# Substitutions in a minibinder against MarA

Target, multiple antibiotic resistance protein MarA from Bacillota (possibly a single domain): MEWIERLNSAVEYMEDHLLEKIDYEKVAEIANFPAYHFQRMFFYMTNISVSEYIRRRKMSLAAVDLQDAGAKVIDIALKYGYDSPTAFNRAFQSIHGIAHHL

Starting design, a 92-residue minibinder: MSKEEKRRAGYALVKMLLYAMQVYADPALTVKLYKLVKEFDKAAAKKDDEKAFKIYKELYKLKNELPEEGRKVANPYLQLLPEEAGYDPDDN

Modelled complex:
């Protein structure tokens, strides 16, 4: 099915560029959908917006980074675009702690 | 669909499943899924259908570690995979 392959390619583009400002027009071009339509279709398939997906994926990758023995929270916070360990911890708790309450 | 087209579609569906599950996973499960993404990429590059199927079966088990919302998102992907790559989502 060609459309699922194109959708997967668009998601992989986002995964490869999570630490950059993602160009949503480029994502939609890869998926071969208008940007507005891609956002709605993505929501139907994942139950979250594209911007929320990116935010959660950053926190998932941060969780992986924290497994390193020499990991420093301030370095990881800065890597994922947070101004401080406090801001990073709040975002991390919001995403991962919410899963425990639901 | 040709045999090769079915393989590509099945691989794309497993990749989408892996990414979707990570959205809802806690940190411990995220580490497991991250490793499976890497293993799946290697299997897909080699067209190793047997390894890809083993990874799919692992995801079927790991789905149960997700909250309800995550399971609802993951289940449609799991139901599609047997037809595209010979996977059985109801395998107990």
């Amino acid at each position: 099915m060609e459309w699922i392959e194109r959708l997967n390619s668009a998601v992989e583009y986002m995964e490869d560029h999570l630490l950059e400002k993602i160009d949503y027009e480029k994502v939609a071009e890869i998926a071969n959908f208008p940007a507005y339509h891609f956002q709605r279709m993505f929501f139907y398939m994942t139950n979250i917006s594209v911007s929320e997906y990116i935010r959660r994926r950053k926190m998932s990758l941060a969780a992986v980074d924290l497994q390193d023995a020499g990991a420093k929270v301030i370095d990881i916070a800065l890597k994922y675009g947070y101004d401080s360990p406090t801001a990073f911890n709040r975002a991390f708790q919001s995403i991962h702690g919410i899963a425990h309450h639901l | 669909m040709s045999k090769e087209e079915k393989r590509r579609a099945g691989y794309a569906l497993v990749k989408m499943l892996l990414y979707a599950m990570q959205v809802y996973a806690d940190p411990a499960l995220t580490v497991k899924l991250y490793k499976l993404v890497k293993e799946f990429d290697k299997a897909a590059a080699k067209k190793d259908d047997e390894k890809a199927f083993k990874i799919y079966k692992e995801l079927y088990k790991l789905k149960n570690e997700l909250p309800e919302e995550g399971r609802k998102v993951a289940n449609p992907y799991l139901q599609l995979l047997p037809e595209e790559a010979g996977y059985d989502p109801d395998d107990n």

The site on MarA was mostly helical. It included an N-terminal stretch from Met1 to Glu15, rich in glutamates, a patch around Met45, Thr46 and Asn47, a helix bearing Tyr53, Arg56, Arg57 and Ser60, and a region around Phe92, His96 and Ile98. The binder faced it with helices 1, 2 and 4.

All structures and binding changes here came from computer prediction, with no laboratory measurement. Each mutant was made by substituting binder residues in the best design so far and was compared with that design.

## 1. Met1 to Val and Ala25 to Ser

Both binder residues lay in loops, where Met1 grazed the target's own Met1 and Ala25 grazed its His96. The pair was predicted to boost binding and was carried forward. Val1 made no lasting contact and Ser25 still only brushed His96, while the binder's Tyr19 gained a hydrogen bond to the target's Glu12. That bond may have helped, but neither substitution could be credited alone.

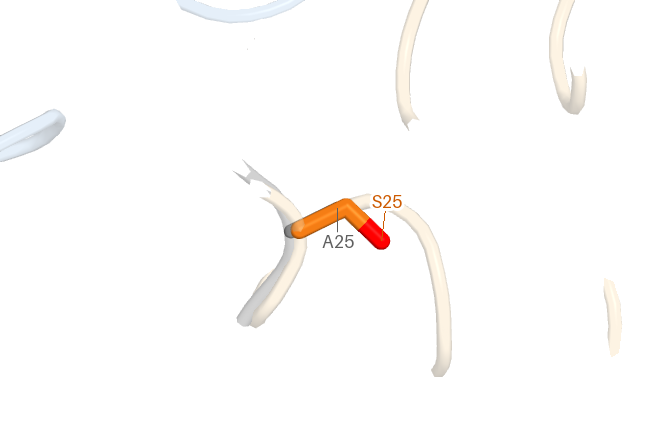
Ala25 to Ser, with the old side chain gray and the new one orange; target residues, blue in these close-ups, are too distant to appear here. Only one of the repeated predictions is pictured each time, with dashes for its possible hydrogen bonds; some don't hold up in repeat predictions, and the text doesn't count them.

## 2. Tyr19 to Lys

In binder helix 1, Tyr19 lay against the target's Val11, Glu12 and Glu15 and hydrogen-bonded to Glu12. Lysine was predicted to diminish binding sharply and was dropped. It still met Val11 and Glu15 and formed a salt bridge with Glu12, but the charge pair apparently could not make up for the broad surface of the ring.

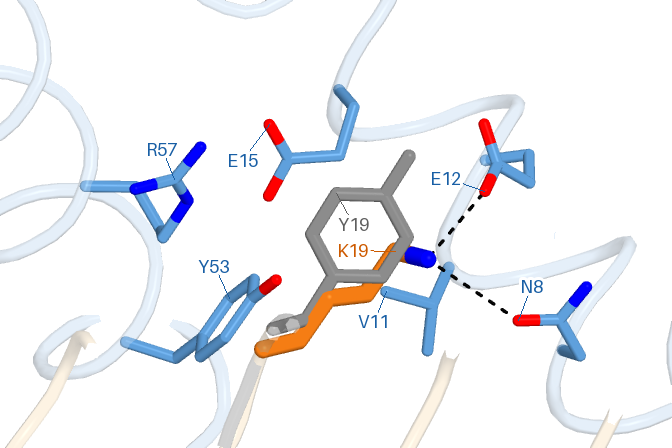
Tyr19 to Lys, with the target's Val11, Glu12 and Glu15.

## 3. Pro27 to Lys

Pro27, in binder helix 2, nestled against the target's Phe92, His96 and Ile98. Predicted binding fell steeply, so proline stayed. Of those partners, lysine kept only Phe92. A flexible, charged chain probably suited this largely nonpolar patch less well than a compact ring.

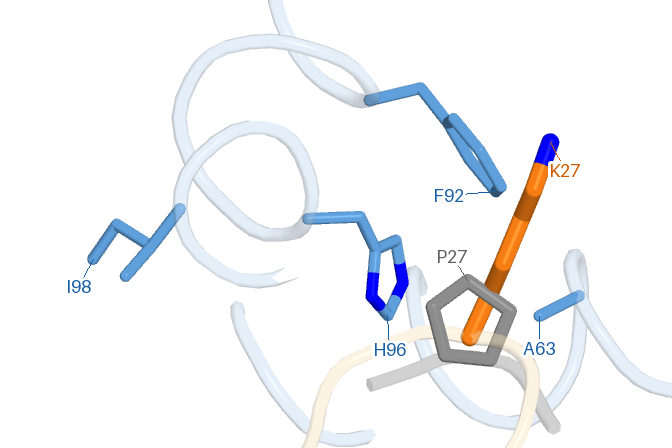
Pro27 to Lys, with the target's Phe92, His96 and Ile98.

## 4. Ala9 to Ile and Thr30 to Ile

Ala9, in binder helix 1, just reached the target's Met1 and Glu5, while Thr30, in helix 2, rested on its Ser60. Together the substitutions were predicted to boost binding, and this mutant became the best design so far. Ile9 made firm contact with Met1, and Ile30 stayed against Ser60. Burying more nonpolar surface was a plausible reason, though the share of each position was unknown.

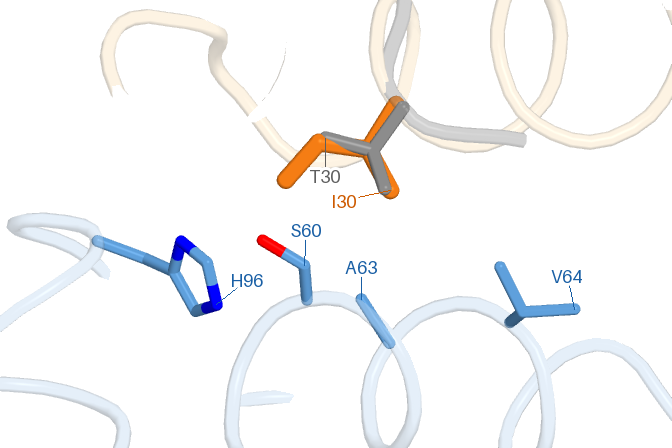
Thr30 to Ile, with the target's Ser60, Ala63, Val64 and His96.

## 5. Tyr19 to Lys and Leu78 to Phe

The binder's Tyr19 now touched the target's Tyr53 as well as Val11, Glu12 and Glu15. Leu78, in helix 4, had no regular partner on the target. This mutant was predicted to diminish binding and was set aside. Lys19 retained only Val11 and Glu15, and Phe78 also stayed clear of the target. Given mutant 2, the lysine was the likelier cause.

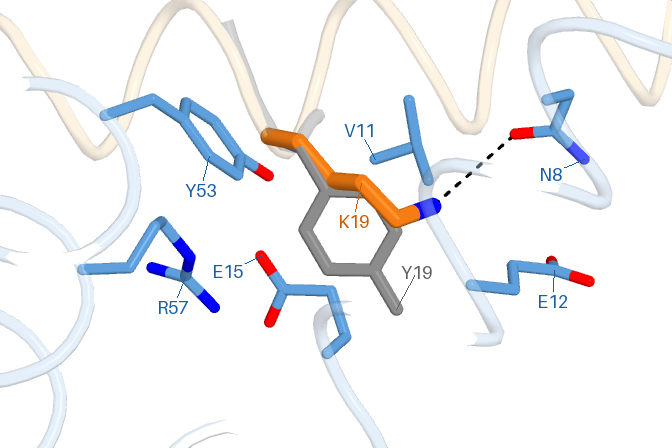
Tyr19 to Lys, with the target's Val11, Glu12, Glu15 and Tyr53.

## 6. Tyr19 to His

Here the binder's Tyr19, with its contacts to the target's Val11, Glu12, Glu15 and Tyr53, gave way to a smaller ring. Histidine was predicted to diminish binding and was not kept. It preserved the Glu12 hydrogen bond and still lay against Val11 and Glu15, but covered less of the site. The hydrogen bond alone therefore seemed insufficient.

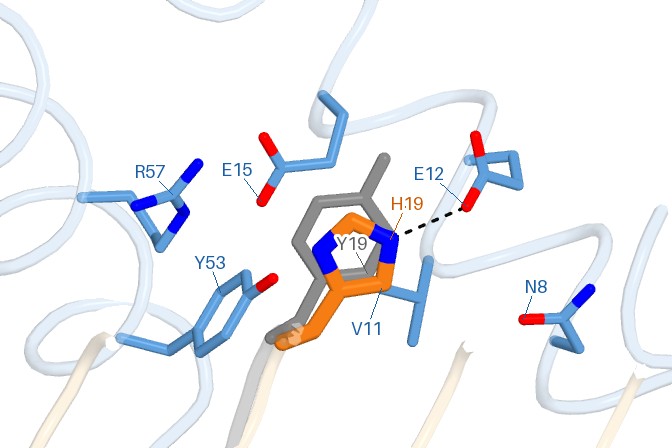
Tyr19 to His, with the target's Val11, Glu12, Glu15 and Tyr53.

## 7. Lys15 to Met

Lys15, in binder helix 1, formed a salt bridge with the target's Glu12. A large drop in predicted binding ruled out the substitution. Methionine only skimmed the target's Asn8 and Glu12. It is similar to lysine in length but uncharged, which suggested that the positive charge mattered beside this acidic helix.

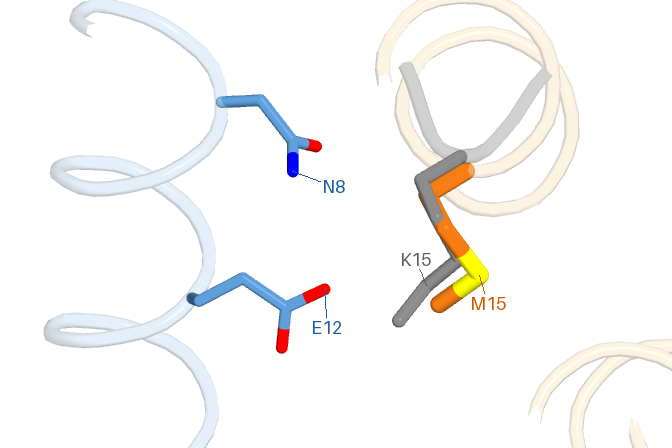
Lys15 to Met, with the target's Asn8 and Glu12.

## 8. Gln22 to Lys

Gln22, in binder helix 1, leaned on the target's Arg57 and hydrogen-bonded to it. Lysine was predicted to diminish binding greatly and was discarded. The complex could not be modelled reliably, leaving the new contacts unknown. Replacing a hydrogen-bond acceptor with a positive charge beside an arginine may have caused repulsion.

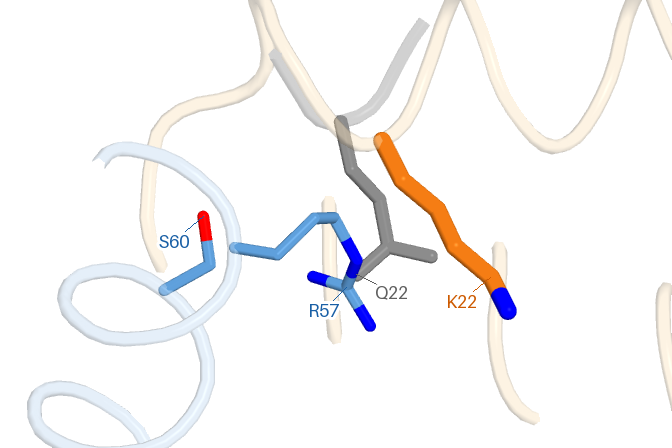
Gln22 to Lys, with the target's Arg57 and Ser60.

## 9. Tyr19 to Asn and Gln22 to Asn

The binder's Tyr19 covered the target's Val11, Glu12, Glu15 and Tyr53, and Gln22 bonded to its Arg57. Predicted binding was much weaker, and neither substitution was retained. Asn22 kept the Arg57 bond and also hydrogen-bonded to the target's Ser60, whereas Asn19 hardly reached Val11, Glu15 or Tyr53. The contacts pointed to position 19, although the pair was not separated.

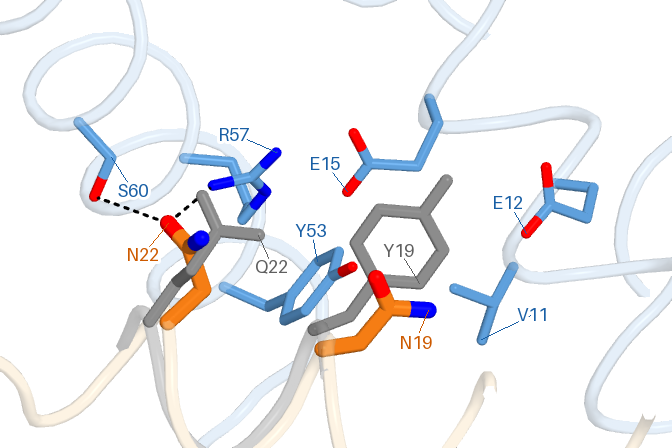
Tyr19 to Asn and Gln22 to Asn, with the target's Val11, Glu15, Tyr53, Arg57 and Ser60.

## 10. Arg8 to Lys and Val23 to Asp

In binder helix 1, Arg8 formed a salt bridge with the target's Glu5, and Val23 sat among its Ile48, Tyr53, Arg56 and Arg57. The mutant was predicted to diminish binding severely and was dropped. No dependable binding geometry emerged. Despite the nearby arginines, burying a carboxylate in place of valine could have been costly, and Lys8 may also have contributed.

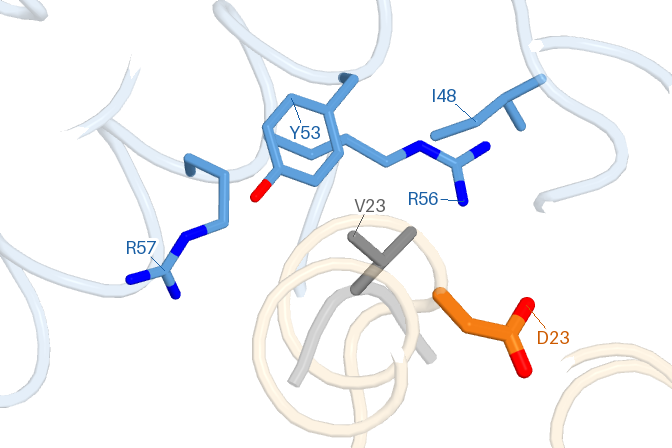
Val23 to Asp, laid onto the earlier design's pose, with the target's Ile48, Tyr53, Arg56 and Arg57.

## 11. Tyr19 to Arg

Arginine replaced the binder's Tyr19, which spanned the target's Val11, Glu12, Glu15 and Tyr53. Predicted binding was essentially unchanged, and tyrosine remained. Arg19 lay along Val11 and Glu15, made a salt bridge with Glu12 and hydrogen-bonded to the target's Asn8. Its flat, polar end may have stood in for the ring better than lysine could. Contacts also shifted elsewhere: the binder's Tyr24 and Val73 left the target's Thr46, while the binder's Leu80 reached the target's Trp3.

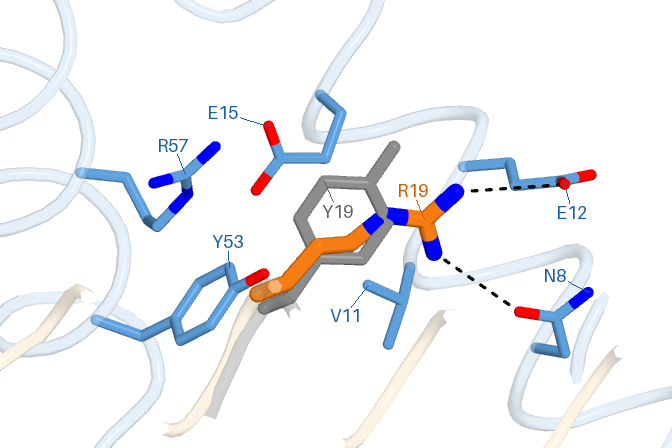
Tyr19 to Arg, with the target's Asn8, Val11, Glu12 and Glu15.

## 12. Arg8 to Lys and Tyr19 to Leu

The binder's Arg8 paired with the target's Glu5, and Tyr19 bonded to Glu12 while touching Val11, Glu15 and Tyr53. This combination was predicted to diminish binding substantially and was not kept. Lys8 touched Glu5 without a salt bridge, Leu19 met only Val11 and Tyr53, and the binder's Met16 lost contact with Val11. Losing polar links to the glutamates at both positions probably hurt.

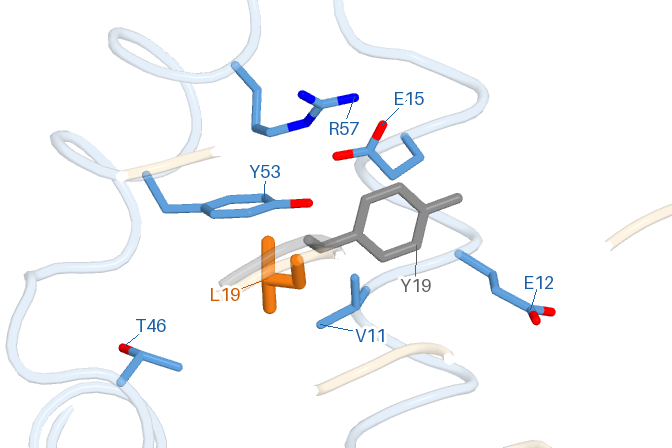
Tyr19 to Leu, with the target's Val11, Glu12, Glu15 and Tyr53.

## 13. Ile9 to Leu

Ile9, in binder helix 1, rested against the target's Met1. Its isomer was predicted to diminish binding, so isoleucine stayed. Leucine kept Met1 and even added the target's Ile4, so the contacts did not explain the loss.

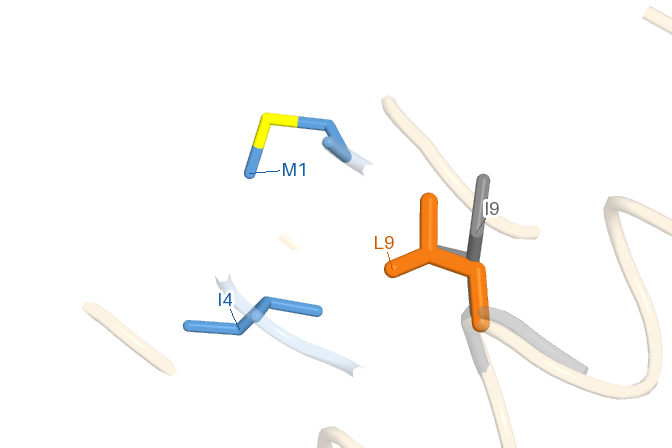
Ile9 to Leu, with the target's Met1 and Ile4.

## 14. Arg8 to His and Val23 to Asn

These substitutions removed the binder's Arg8, partner of the target's Glu5, and Val23, which fitted among Ile48, Tyr53, Arg56 and Arg57. Predicted binding dropped far below that of the best design so far, which stood. The binder's placement was too uncertain to assign contacts. As in mutant 10, a polar residue at position 23 was a plausible cause, but again position 8 had changed too.

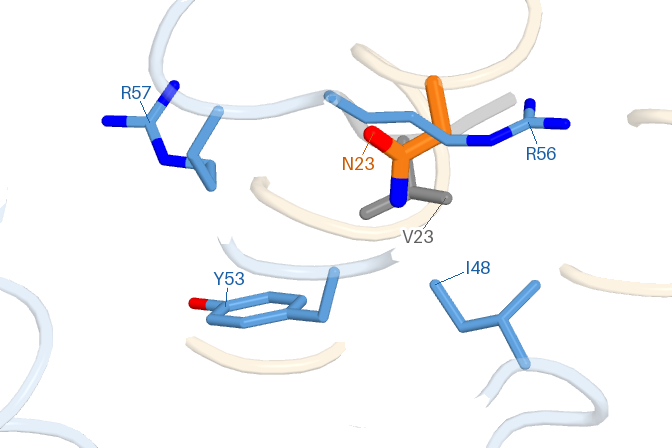
Val23 to Asn, with the target's Ile48, Tyr53, Arg56 and Arg57.

## 15. Pro76 to Leu

Pro76, in binder helix 4, made no consistent contact with the target. Leucine was predicted to boost binding and was carried forward. It reached the target's Met45. Elsewhere, the binder's Ile9 and Glu84 gained contact with the target's Ile4, and Lys15 settled against Glu12. The new nonpolar contact probably helped, and removing a proline may also have steadied the helix.

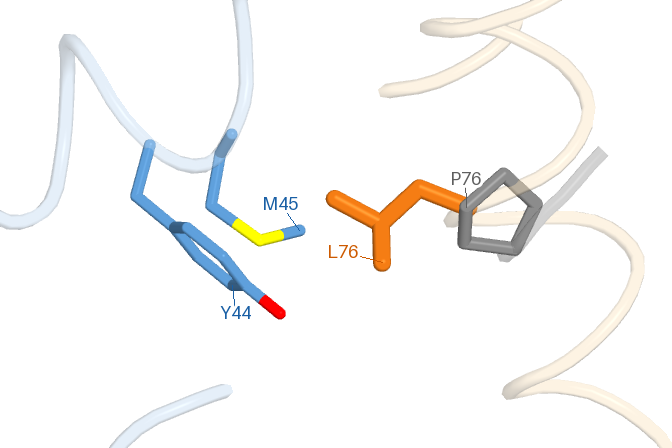
Pro76 to Leu, with the target's Tyr44 and Met45.

## 16. Pro27 to Tyr and Glu84 to Trp

The binder's Pro27 now sat against the target's Ala63, His96 and Ile98, and Glu84, in helix 4, touched its Met1 and Ile4. The two aromatic residues were predicted to diminish binding heavily, and both were dropped. Tyr27 met Ala63 and Phe92 and hydrogen-bonded to the target's Gln67, but lost His96 and Ile98, as lysine had. Trp84 found no stable partner. Either loss could have been responsible.

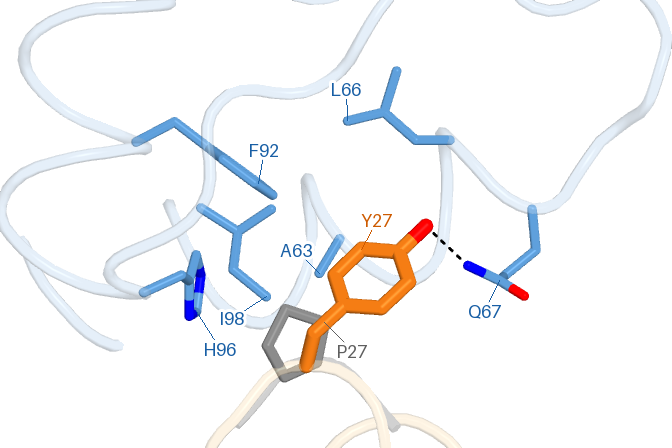
Pro27 to Tyr, with the target's Ala63, Gln67, Phe92, His96 and Ile98.

## 17. Arg8 to Tyr and Gln22 to Met

The binder's Arg8 made its salt bridge with the target's Glu5, while Gln22 hydrogen-bonded to Arg57 and had a backbone-mediated bond with Ser60. The pair made little difference to predicted binding and was not adopted. Tyr8 lay against Glu5 and bonded to the target's Asn8, and Met22 rested along Arg57. The binder's Tyr19 also reached Arg57, and Leu80 met the target's Trp3. These gains may have offset the lost polar bonds.

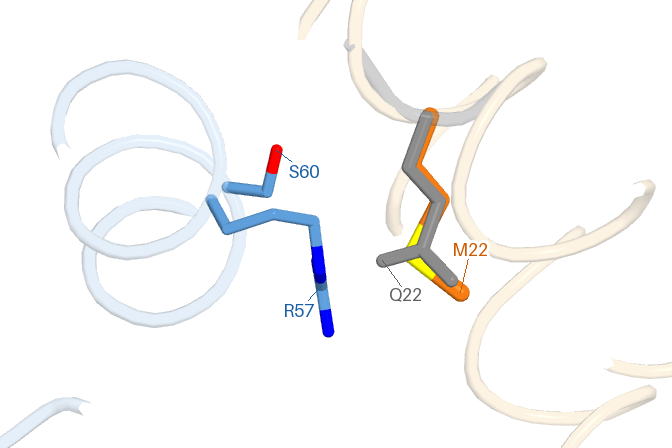
Gln22 to Met, with the target's Arg57 and Ser60.

## 18. Tyr19 to Phe and Glu69 to Phe

The binder's Tyr19 touched the target's Val11 and Glu15 and bonded to Glu12. Glu69, in helix 4, lay against the target's Asn47 and hydrogen-bonded to it. The mutant was predicted to diminish binding and was set aside. Phe19 kept Val11 and Glu15 but lacked the hydroxyl for Glu12, and Phe69 only grazed Asn47. Either missing hydrogen bond could have mattered.

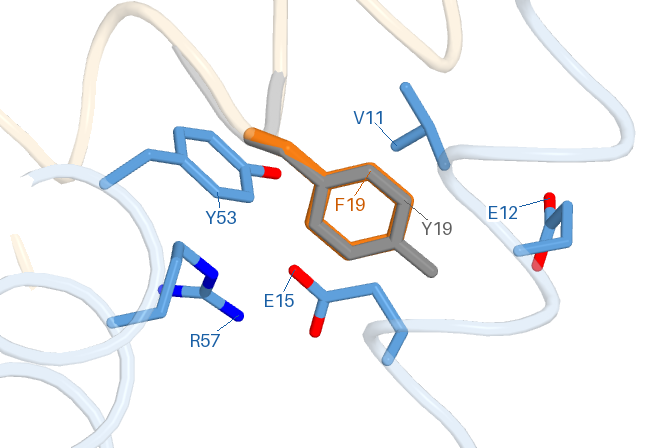
Tyr19 to Phe, with the target's Val11, Glu12 and Glu15.

## The final design

Mutant 15 was the best overall, carrying Met1 to Val, Ala9 to Ile, Ala25 to Ser, Thr30 to Ile and Pro76 to Leu. Its interface was modelled with confidence, and it was predicted to bind far better than the starting design.

Final sequence: VSKEEKRRIGYALVKMLLYAMQVYSDPALIVKLYKLVKEFDKAAAKKDDEKAFKIYKELYKLKNELPEEGRKVANLYLQLLPEEAGYDPDDN

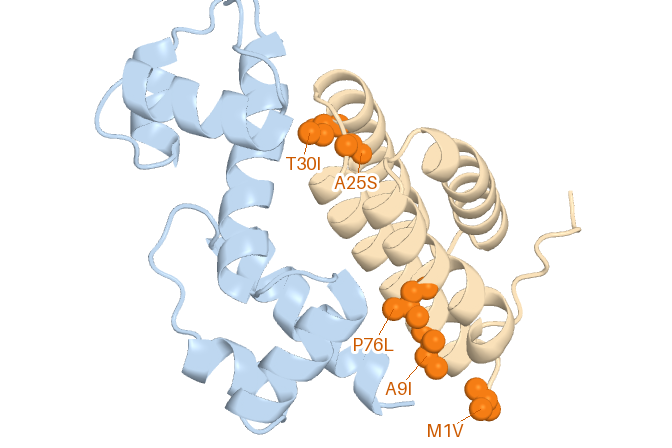
The final complex, with the target pale blue, the binder pale orange and the side chains that differ from the start as orange spheres.

## What the predictions favored against MarA

Along the target's acidic N-terminal helix, the predictions favored a positive charge at binder position 15 and a large side chain with a polar end at 19, both engaging Glu12. Tyrosine served at 19 and only arginine matched it; every mutant with a smaller or purely nonpolar residue there fared worse. The binder's Arg8 paired with the target's Glu5, though tyrosine was tolerated there alongside Met22.

Near the target's Tyr53, Arg56 and Arg57, the predictions favored a neutral residue at binder position 22, where lysine was best avoided. Valine was preferred at 23, although polar replacements were only tried in pairs. At 27, compact proline suited the target's His96 and Ile98, and mutants with longer side chains lost those contacts.

The predicted gains included nonpolar additions: the binder's Leu76 against the target's Met45 and, as a pair, Ile9 and Ile30 against its Met1 and Ser60. Isoleucine was favored over leucine at 9. The binder's Met16, Tyr24, Tyr34 and Tyr77 also supported the modelled interface but were never varied. Overall, the predictions favored adding well-fitting nonpolar contacts while keeping the polar links to the target's Glu12.